Shaping a nanobody against a Bacillus DUF3850 domain-containing protein

The starting design is a 119-residue nanobody that sits against strands and loops of a DUF3850 domain-containing protein from Bacillus, with CDR2 supplying much of the contact. All structures and binding outcomes here come from computation, not measurement.

The target, possibly a single domain of the protein: MDASAIIEFRHVKDLNDKEGDFIFRTTKGVIDADIQDGEFDLWTGDIIPIKTHEGTKNYKVLKVKYNPLNDNNRVYFVAEHEEK

The starting nanobody: EVQLVESGGGVVQPGGSLRLSCAASGFTFSKNSMYWYRQAAGIERELIASIFRSGATIYVDSVKGRFTISRDNSENTMYLQMNSLRAEDTGLYYCAANSGPEDDEADYWGQGTLVTVSS

Co-folded model of the target and the binder:
């Protein structure tokens, strides 16, 4: 996945929600610039804070959609993570 | 039995630094993403820093550039280096782990270590 690769986050209620609602889109180059150690790579189960118009909310990655032969467009399907 | 034990909290002046530690046992440390949360009085706990199994780190805007999360898999220990501390950083700091990608109901928490930033 190179710096121009597209990374998209979509909010889903659960794994049955196949389309989800768009949250934001970025490139690997942009998101890597915000990472102090390593490079961007999220796995299912990882929890990420995402800044929304309503403030920052925590999301858990439920599914990652990508083409393993041409990894230039990743979609992370995330659900709000219940804290406590 | 999973145990997370925070240490390194204390009283510090604005502009000062502290390093927090989280000693972990009872699970495969290297296979779990690890997290720092903080809780100020009267406020819900907020996630402030993440270190993923991949090695990548993510921070909320309020701490970015001032705090650094790290881990030492050989010592089963996670750290939070806090620099340029401000009064609003005062709170109880918790380390946390998730029990794995399929079990979001069983978060593991430490007891917390208190950080007080006051002049």
């Amino acid at each position: 996945m190179d710096a121009s690769a597209i990374i998209e986050f979509r909010h889903v209620k659960d794994l049955n929600d196949k389309e989800g609602d768009f949250i934001f889109r970025t490139t690997k180059g942009v998101i890597d610039a915000d990472i102090q150690d390593g490079e961007f790579d999220l796995w299912t189960g990882d929890i990420i804070p995402i800044k929304t118009h309503e403030g920052t909310k925590n999301y858990k990655v439920l599914k990652v959609k990508y083409n393993p032969l041409n990894d230039n467009n990743r979609v992370y399907f995330v659900a709000e993570h219940e804290e406590k | 039995e999973v145990q997370l034990v925070e240490s390194g909290g204390g009283v510090v002046q604005p502009g000062g630094s502290l390093r927090l530690s989280c000693a972990a046992s009872g699970f495969t440390f290297s296979k779990n993403s690890m997290y720092w949360y903080r809780q100020a009085a009267g406020i819900e706990r907020e996630l402030i820093a993440s270190i993923f199994r991949s090695g990548a780190t993510i921070y909320v805007d309020s701490v970015k550039g001032r705090f650094t999360i790290s881990r030492d898999n050989s010592e089963n220990t996670m750290y939070l280096q806090m620099n340029s501390l401000r009064a609003e950083d005062t709170g109880l700091y918790y380390c946390a782990a998730n029990s794995g990608p399929e079990d979001d109901e069983a978060d593991y928490w430490g007891q917390g270590t208190l950080v007080t930033v006051s002049s």

Numbering is sequential along each chain, not by an antibody scheme. Binder Phe52 lies on target Leu42, Asp46 and Ile47. Around it, binder Ser33 and Arg53 engage target Asp46, and binder Tyr35 hydrogen-bonds to the backbone of target Ile47. Each candidate is made from the parent sequence, meaning the best design so far.

What do Ser50→Phe and Tyr59→Asn do in CDR2, where the serine grazes target Ile47 and Pro49 and the tyrosine rests on target Gln36? The pair is predicted to weaken binding and is dropped. No reliable pose emerges, so crowding by the new ring is only a guess.

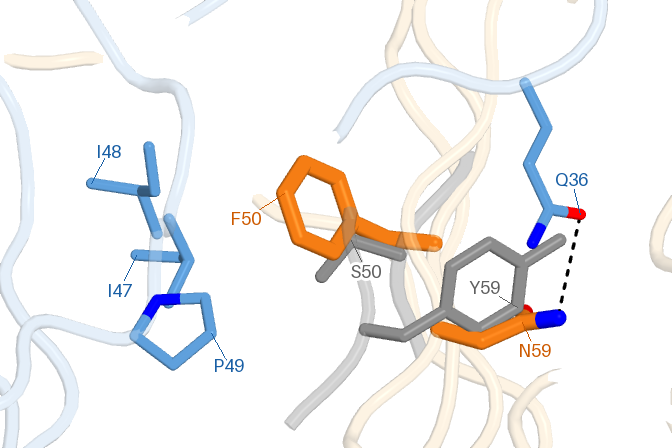
Ser50→Phe and Tyr59→Asn near target Gln36, Ile47 and Pro49, with old side chains gray, new ones orange and target residues blue. Each close-up shows one of several predicted models, with close polar atoms joined by dashes; the text goes by what most predictions agree on, which may be fewer bonds.

How does Arg53→Asn fare, given that the arginine touches target Trp43, bonds to the Thr44 backbone and forms a salt bridge with Asp46? Predicted binding is weaker, so arginine stays. The pose is uncertain, but a short, neutral amide probably cannot match its reach or charge.

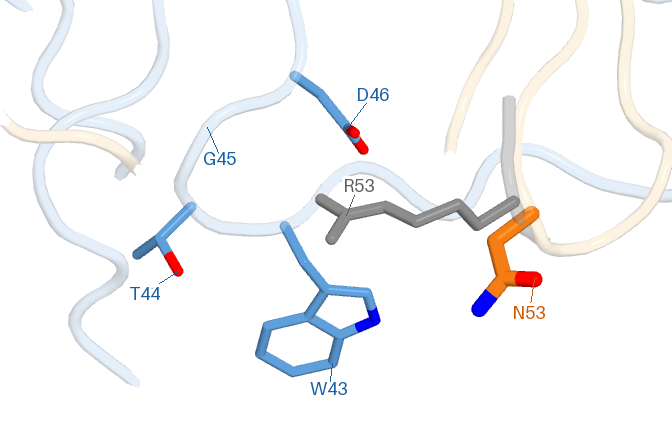
Arg53→Asn beside target Trp43, Thr44 and Asp46.

What follows from combining Ala56→Met, Tyr59→Ile, Asp104→Pro and Glu105→Asp? The alanine only brushes target Ile35, Asp37 and Glu39, the tyrosine meets target Gln36, and the two CDR3 acids have no lasting contact. The set is expected to help, and all four swaps enter the parent sequence.

Met56 now lies against target Ile35, Glu39, Phe40 and Leu42, while Ile59 still meets Gln36. Pro104 rests on target Lys60 and bonds to it through the backbone, and Asp105 skims the same lysine. Binder Thr57 gains a backbone bond with target Gln36, although binder Arg53 loses its salt bridge and binder Val60 leaves target Pro49. Methionine filling a largely greasy patch is a plausible reason, but no swap can be credited alone.

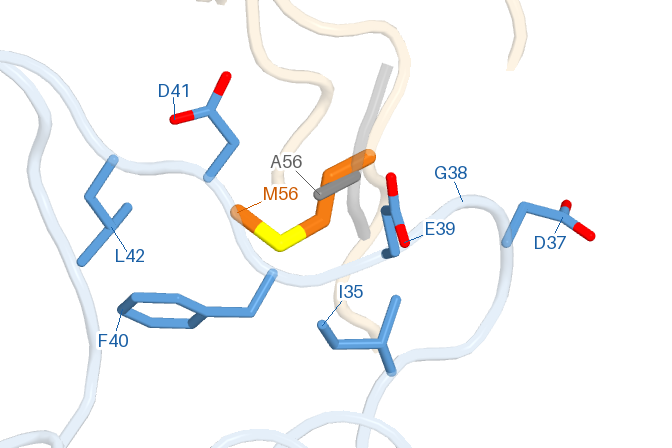
Ala56→Met among target Ile35, Glu39, Phe40 and Leu42.

What happens when Phe52→Trp enlarges the ring lying on target Leu42, Asp46 and Ile47? Predicted binding is far weaker, and the swap is discarded. The candidate has no dependable pose, perhaps because the site cannot accommodate a double ring.

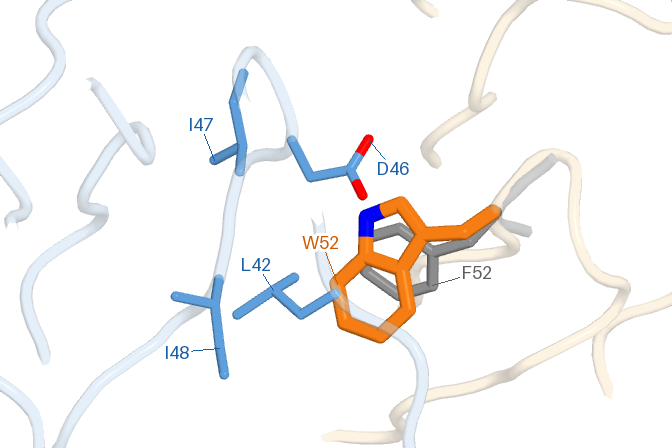
Phe52→Trp beside target Leu42, Asp46 and Ile47.

And if Phe52→Thr shrinks that side chain, while Gly100→Asn replaces a CDR3 glycine that grazes target Lys60? This is expected to hurt, and the parent sequence stands. Thr52 only skims target Asp41, Leu42 and Asp46, and Asn100 finds no steady partner. Contacts around target Asp41 rearrange, and binder Arg53 leaves target Trp43. Lost ring packing is the likely cost, though the asparagine may contribute.

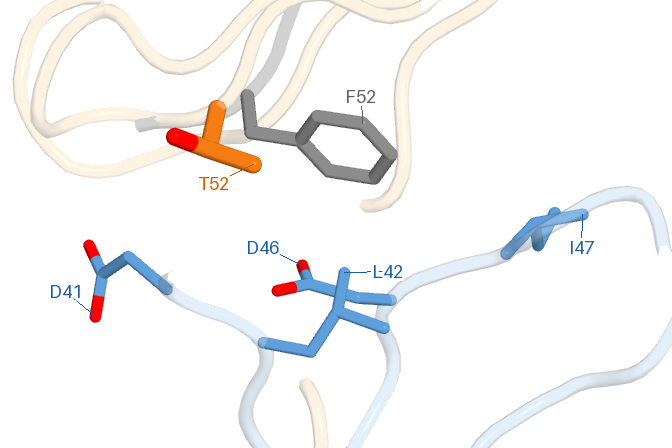
Phe52→Thr near target Asp41, Leu42, Asp46 and Ile47.

How do Thr57→Ser, Ile58→Gln, Asn98→Leu and Pro104→Ala work together? Thr57 pairs its backbone with target Gln36 and Asp37, Ile58 rests on target Ile48, Asn98 lightly meets target Gly45, Ile47, Lys60 and His81, and Pro104 holds target Lys60. The combination is predicted to weaken binding greatly and is set aside. Without a trustworthy pose the cause stays open, although a polar glutamine against a hydrophobic surface is one suspect.

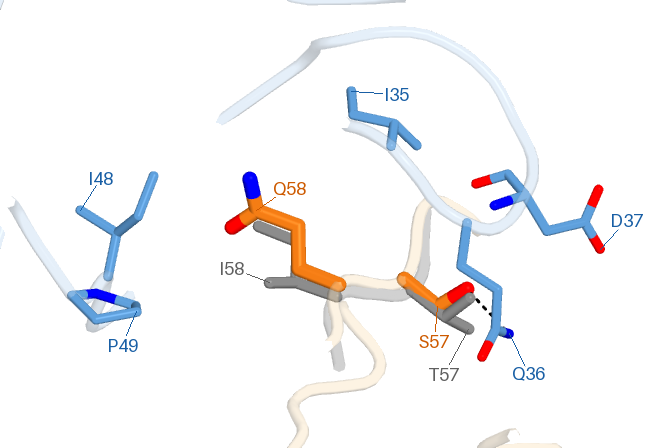
Thr57→Ser and Ile58→Gln near target Gln36, Asp37 and Ile48.

What about Ser33→Phe with Ser54→Lys, when the first serine, in CDR1, hydrogen-bonds to target Asp46 and the second, in CDR2, touches target Asp41? Much weaker binding is predicted, and neither is kept. No clear pose results. Lysine might seem to suit a nearby acid, but phenylalanine removes a hydroxyl and adds bulk, which may outweigh any attraction.

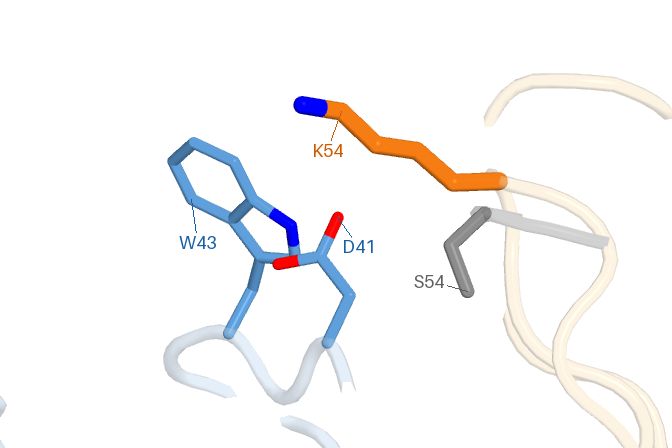
Ser54→Lys beside target Asp41 and Trp43.

With binder Arg53 now resting on target Trp43, what does Arg53→Trp do? It is expected to hurt, so arginine remains. The new ring merely grazes target Asp46 and does not stack on Trp43. Together with the asparagine result, this suggests that a long, positive side chain suits this acidic neighborhood.

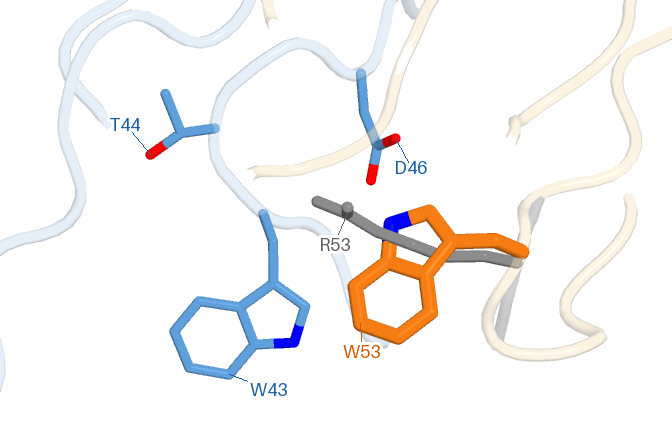
Arg53→Trp near target Trp43, Thr44 and Asp46.

Does Thr57→Ile matter, where the CDR2 threonine pairs backbones with target Gln36 and Asp37 and also packs and bonds against the latter? Predicted binding is about the same, and the parent sequence keeps threonine. Isoleucine preserves the backbone pairing and touches both residues, while binder Arg53 regains its salt bridge. The main chain seems to matter more here than the hydroxyl.

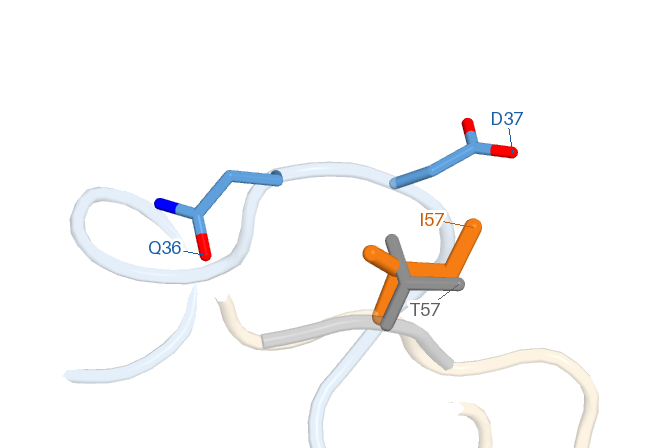
Thr57→Ile alongside target Gln36 and Asp37.

What comes of Ser33→Val alone, at the serine that bonds to target Asp46? It is predicted to weaken binding sharply and is left behind. The candidate cannot be placed with confidence. Valine, like phenylalanine, is larger and lacks a hydroxyl, so this position probably needs a small hydrogen-bond donor.

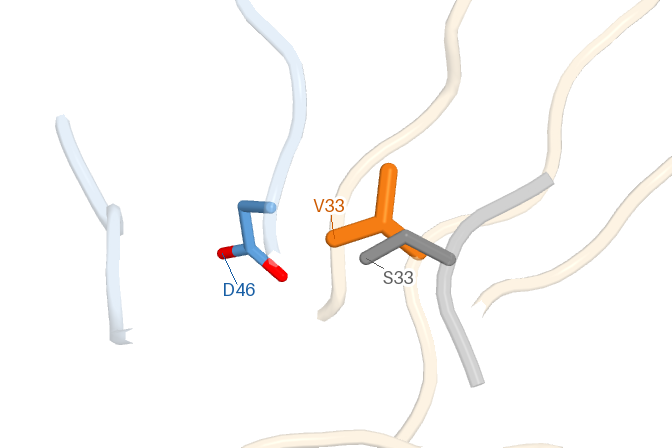
Ser33→Val beside target Asp46.

What does Glu102→Leu change, at a CDR3 position with no stable target contact? Predicted binding is stronger, and leucine joins the parent sequence. It only brushes target Leu15, which hardly explains the gain. Elsewhere, binder Arg53 recovers its bridge to target Asp46, binder Lys64 bonds to the backbone of target Asp34, and binder Pro101 meets target Gly45, while Pro104 loses its bond to target Lys60. Shedding a negative charge near an acid-rich site may help the nanobody settle.

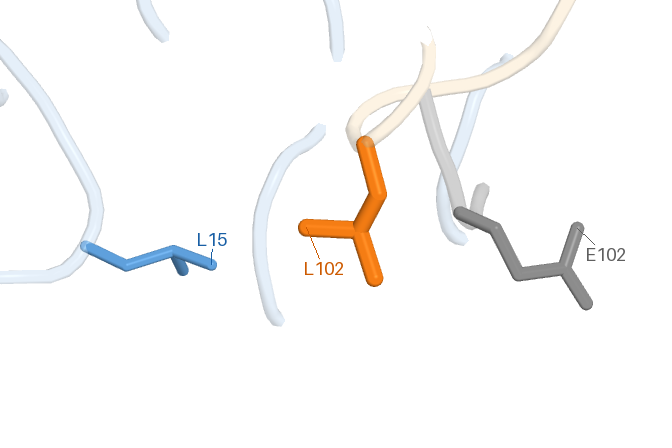
Glu102→Leu near target Leu15.

How does Phe52→Lys fare, putting a positive charge where the ring covers target Leu42, Asp46 and Ile47? It is expected to hurt badly and is not adopted. No convincing pose appears. Any attraction to the aspartate presumably cannot repay the loss of a ring against its hydrophobic neighbors.

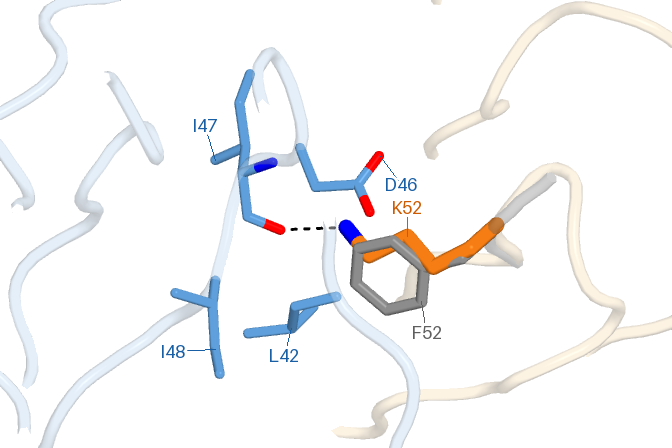
Phe52→Lys near target Leu42, Asp46 and Ile47.

What results from Tyr35→Phe with Pro101→Gln? The CDR1 tyrosine lies on target Ile47 and bonds to its backbone, and the CDR3 proline rests on target Thr44, Gly45 and Leu62. Predicted binding is much weaker, so both originals stay.

Phe35 keeps the packing but loses the hydrogen bond, and Gln101 trades the proline's contacts for a backbone bond to target Lys60. Binder Ser54 and Leu102 gain packing, but binder Lys64, Asn98 and Trp109 lose hydrogen bonds. The missing hydroxyl, a looser loop or both could be responsible.

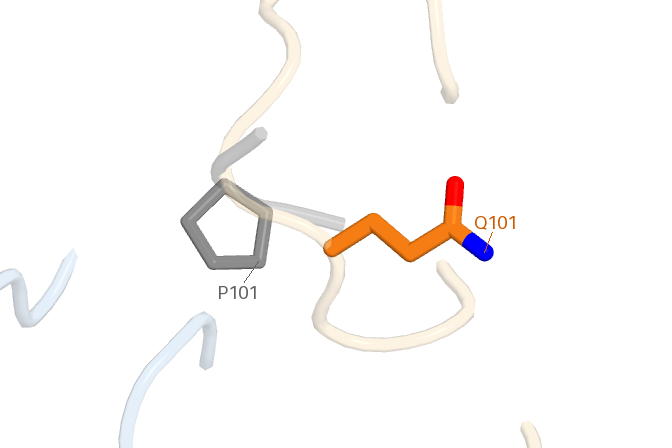
Pro101→Gln with the old binder laid onto the new pose and no target residue close enough to draw.

Does shape alone make a difference when Ile58→Leu alters the CDR2 side chain on target Ile48? The swap is predicted to strengthen binding and is carried forward. Leucine packs against target Ile35, so moving the branch point probably gives a better fit to this hydrophobic surface.

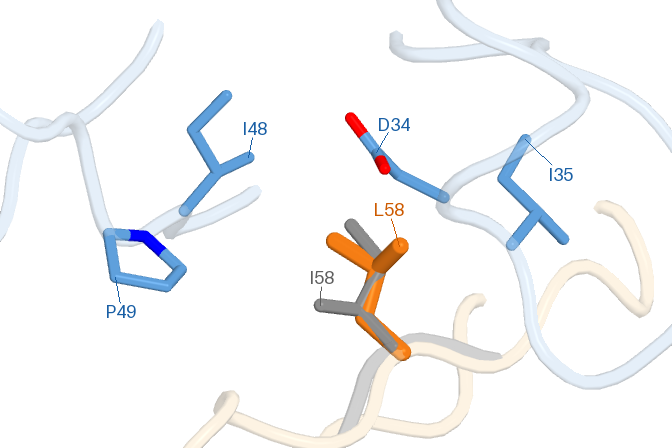
Ile58→Leu among target Ile35, Ile48 and Pro49.

What of Phe52→Tyr with Gly100→Glu, when the ring now touches target Leu42, Asp46, Ile47 and Ile48 and the glycine backbone bonds to target Lys60? The pair is expected to help, and both pass into the parent sequence.

Tyr52 retains most of the packing and adds a hydrogen bond to the backbone of target Ile47, while Glu100 has no steady contact. Binder Leu102 settles on target Thr44 and Leu62, and binder Asp107 forms a salt bridge with target Lys60, as binder Asn98 releases Ile47 and Lys60. A ring of the same size with an added donor is a likely reason, though the CDR3 rearrangement may share the credit.

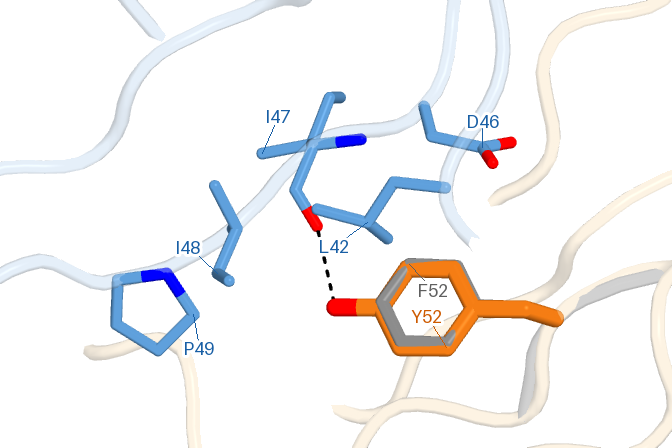
Phe52→Tyr beside target Leu42, Asp46 and Ile47.

Where does Asp105→Val lead, at a CDR3 residue that just reaches target Lys84? Predicted binding is essentially unchanged, and aspartate is retained. Valine makes no lasting contact, and binder Asp107 loses its bridge to target Lys60, suggesting that neither interaction is decisive.

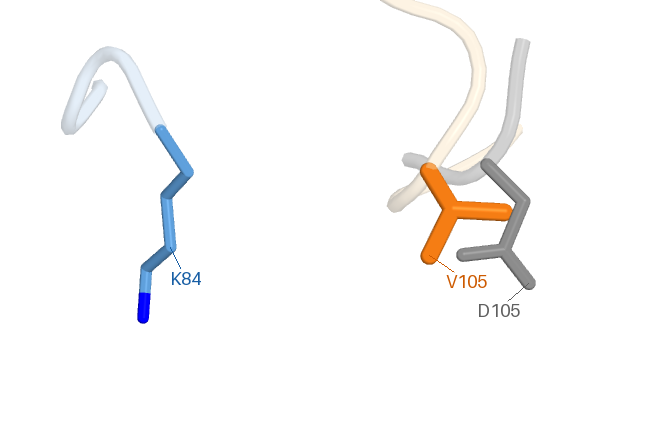
Asp105→Val near target Lys84.

The best design carries Phe52→Tyr, Ala56→Met, Ile58→Leu, Tyr59→Ile, Gly100→Glu, Glu102→Leu, Asp104→Pro and Glu105→Asp. Its predicted binding is far stronger than the starting design's, and its interface is modelled with confidence.

Its sequence: EVQLVESGGGVVQPGGSLRLSCAASGFTFSKNSMYWYRQAAGIERELIASIYRSGMTLIVDSVKGRFTISRDNSENTMYLQMNSLRAEDTGLYYCAANSEPLDPDADYWGQGTLVTVSS

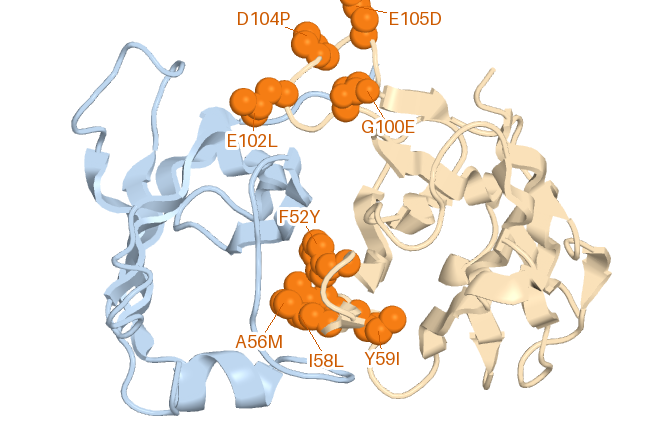
The whole final complex, with the target pale blue, the binder pale orange and side chains that differ from the start as orange spheres.

Against this target, the predictions favor an interface built around CDR2. Binder position 52 suits a single aromatic ring over target Leu42, Asp46 and Ile47, with tyrosine also able to bond to the backbone. Hydrophobic Met56 and Leu58 cover the patch around target Ile35, while position 57 pairs backbones with target Gln36 and Asp37 and tolerates threonine or isoleucine. Target Asp46 is best served by small, polar Ser33 and long, positive Arg53. In CDR3, leucine is preferred to glutamate at 102, while position 105 accepts aspartate or valine.

The predictions disfavor tryptophan or lysine at binder position 52, and probably a small residue there too, along with larger nonpolar side chains at 33 and asparagine or tryptophan at 53. They also argue for keeping binder Tyr35 and Pro101, although the separate worth of each remains unresolved.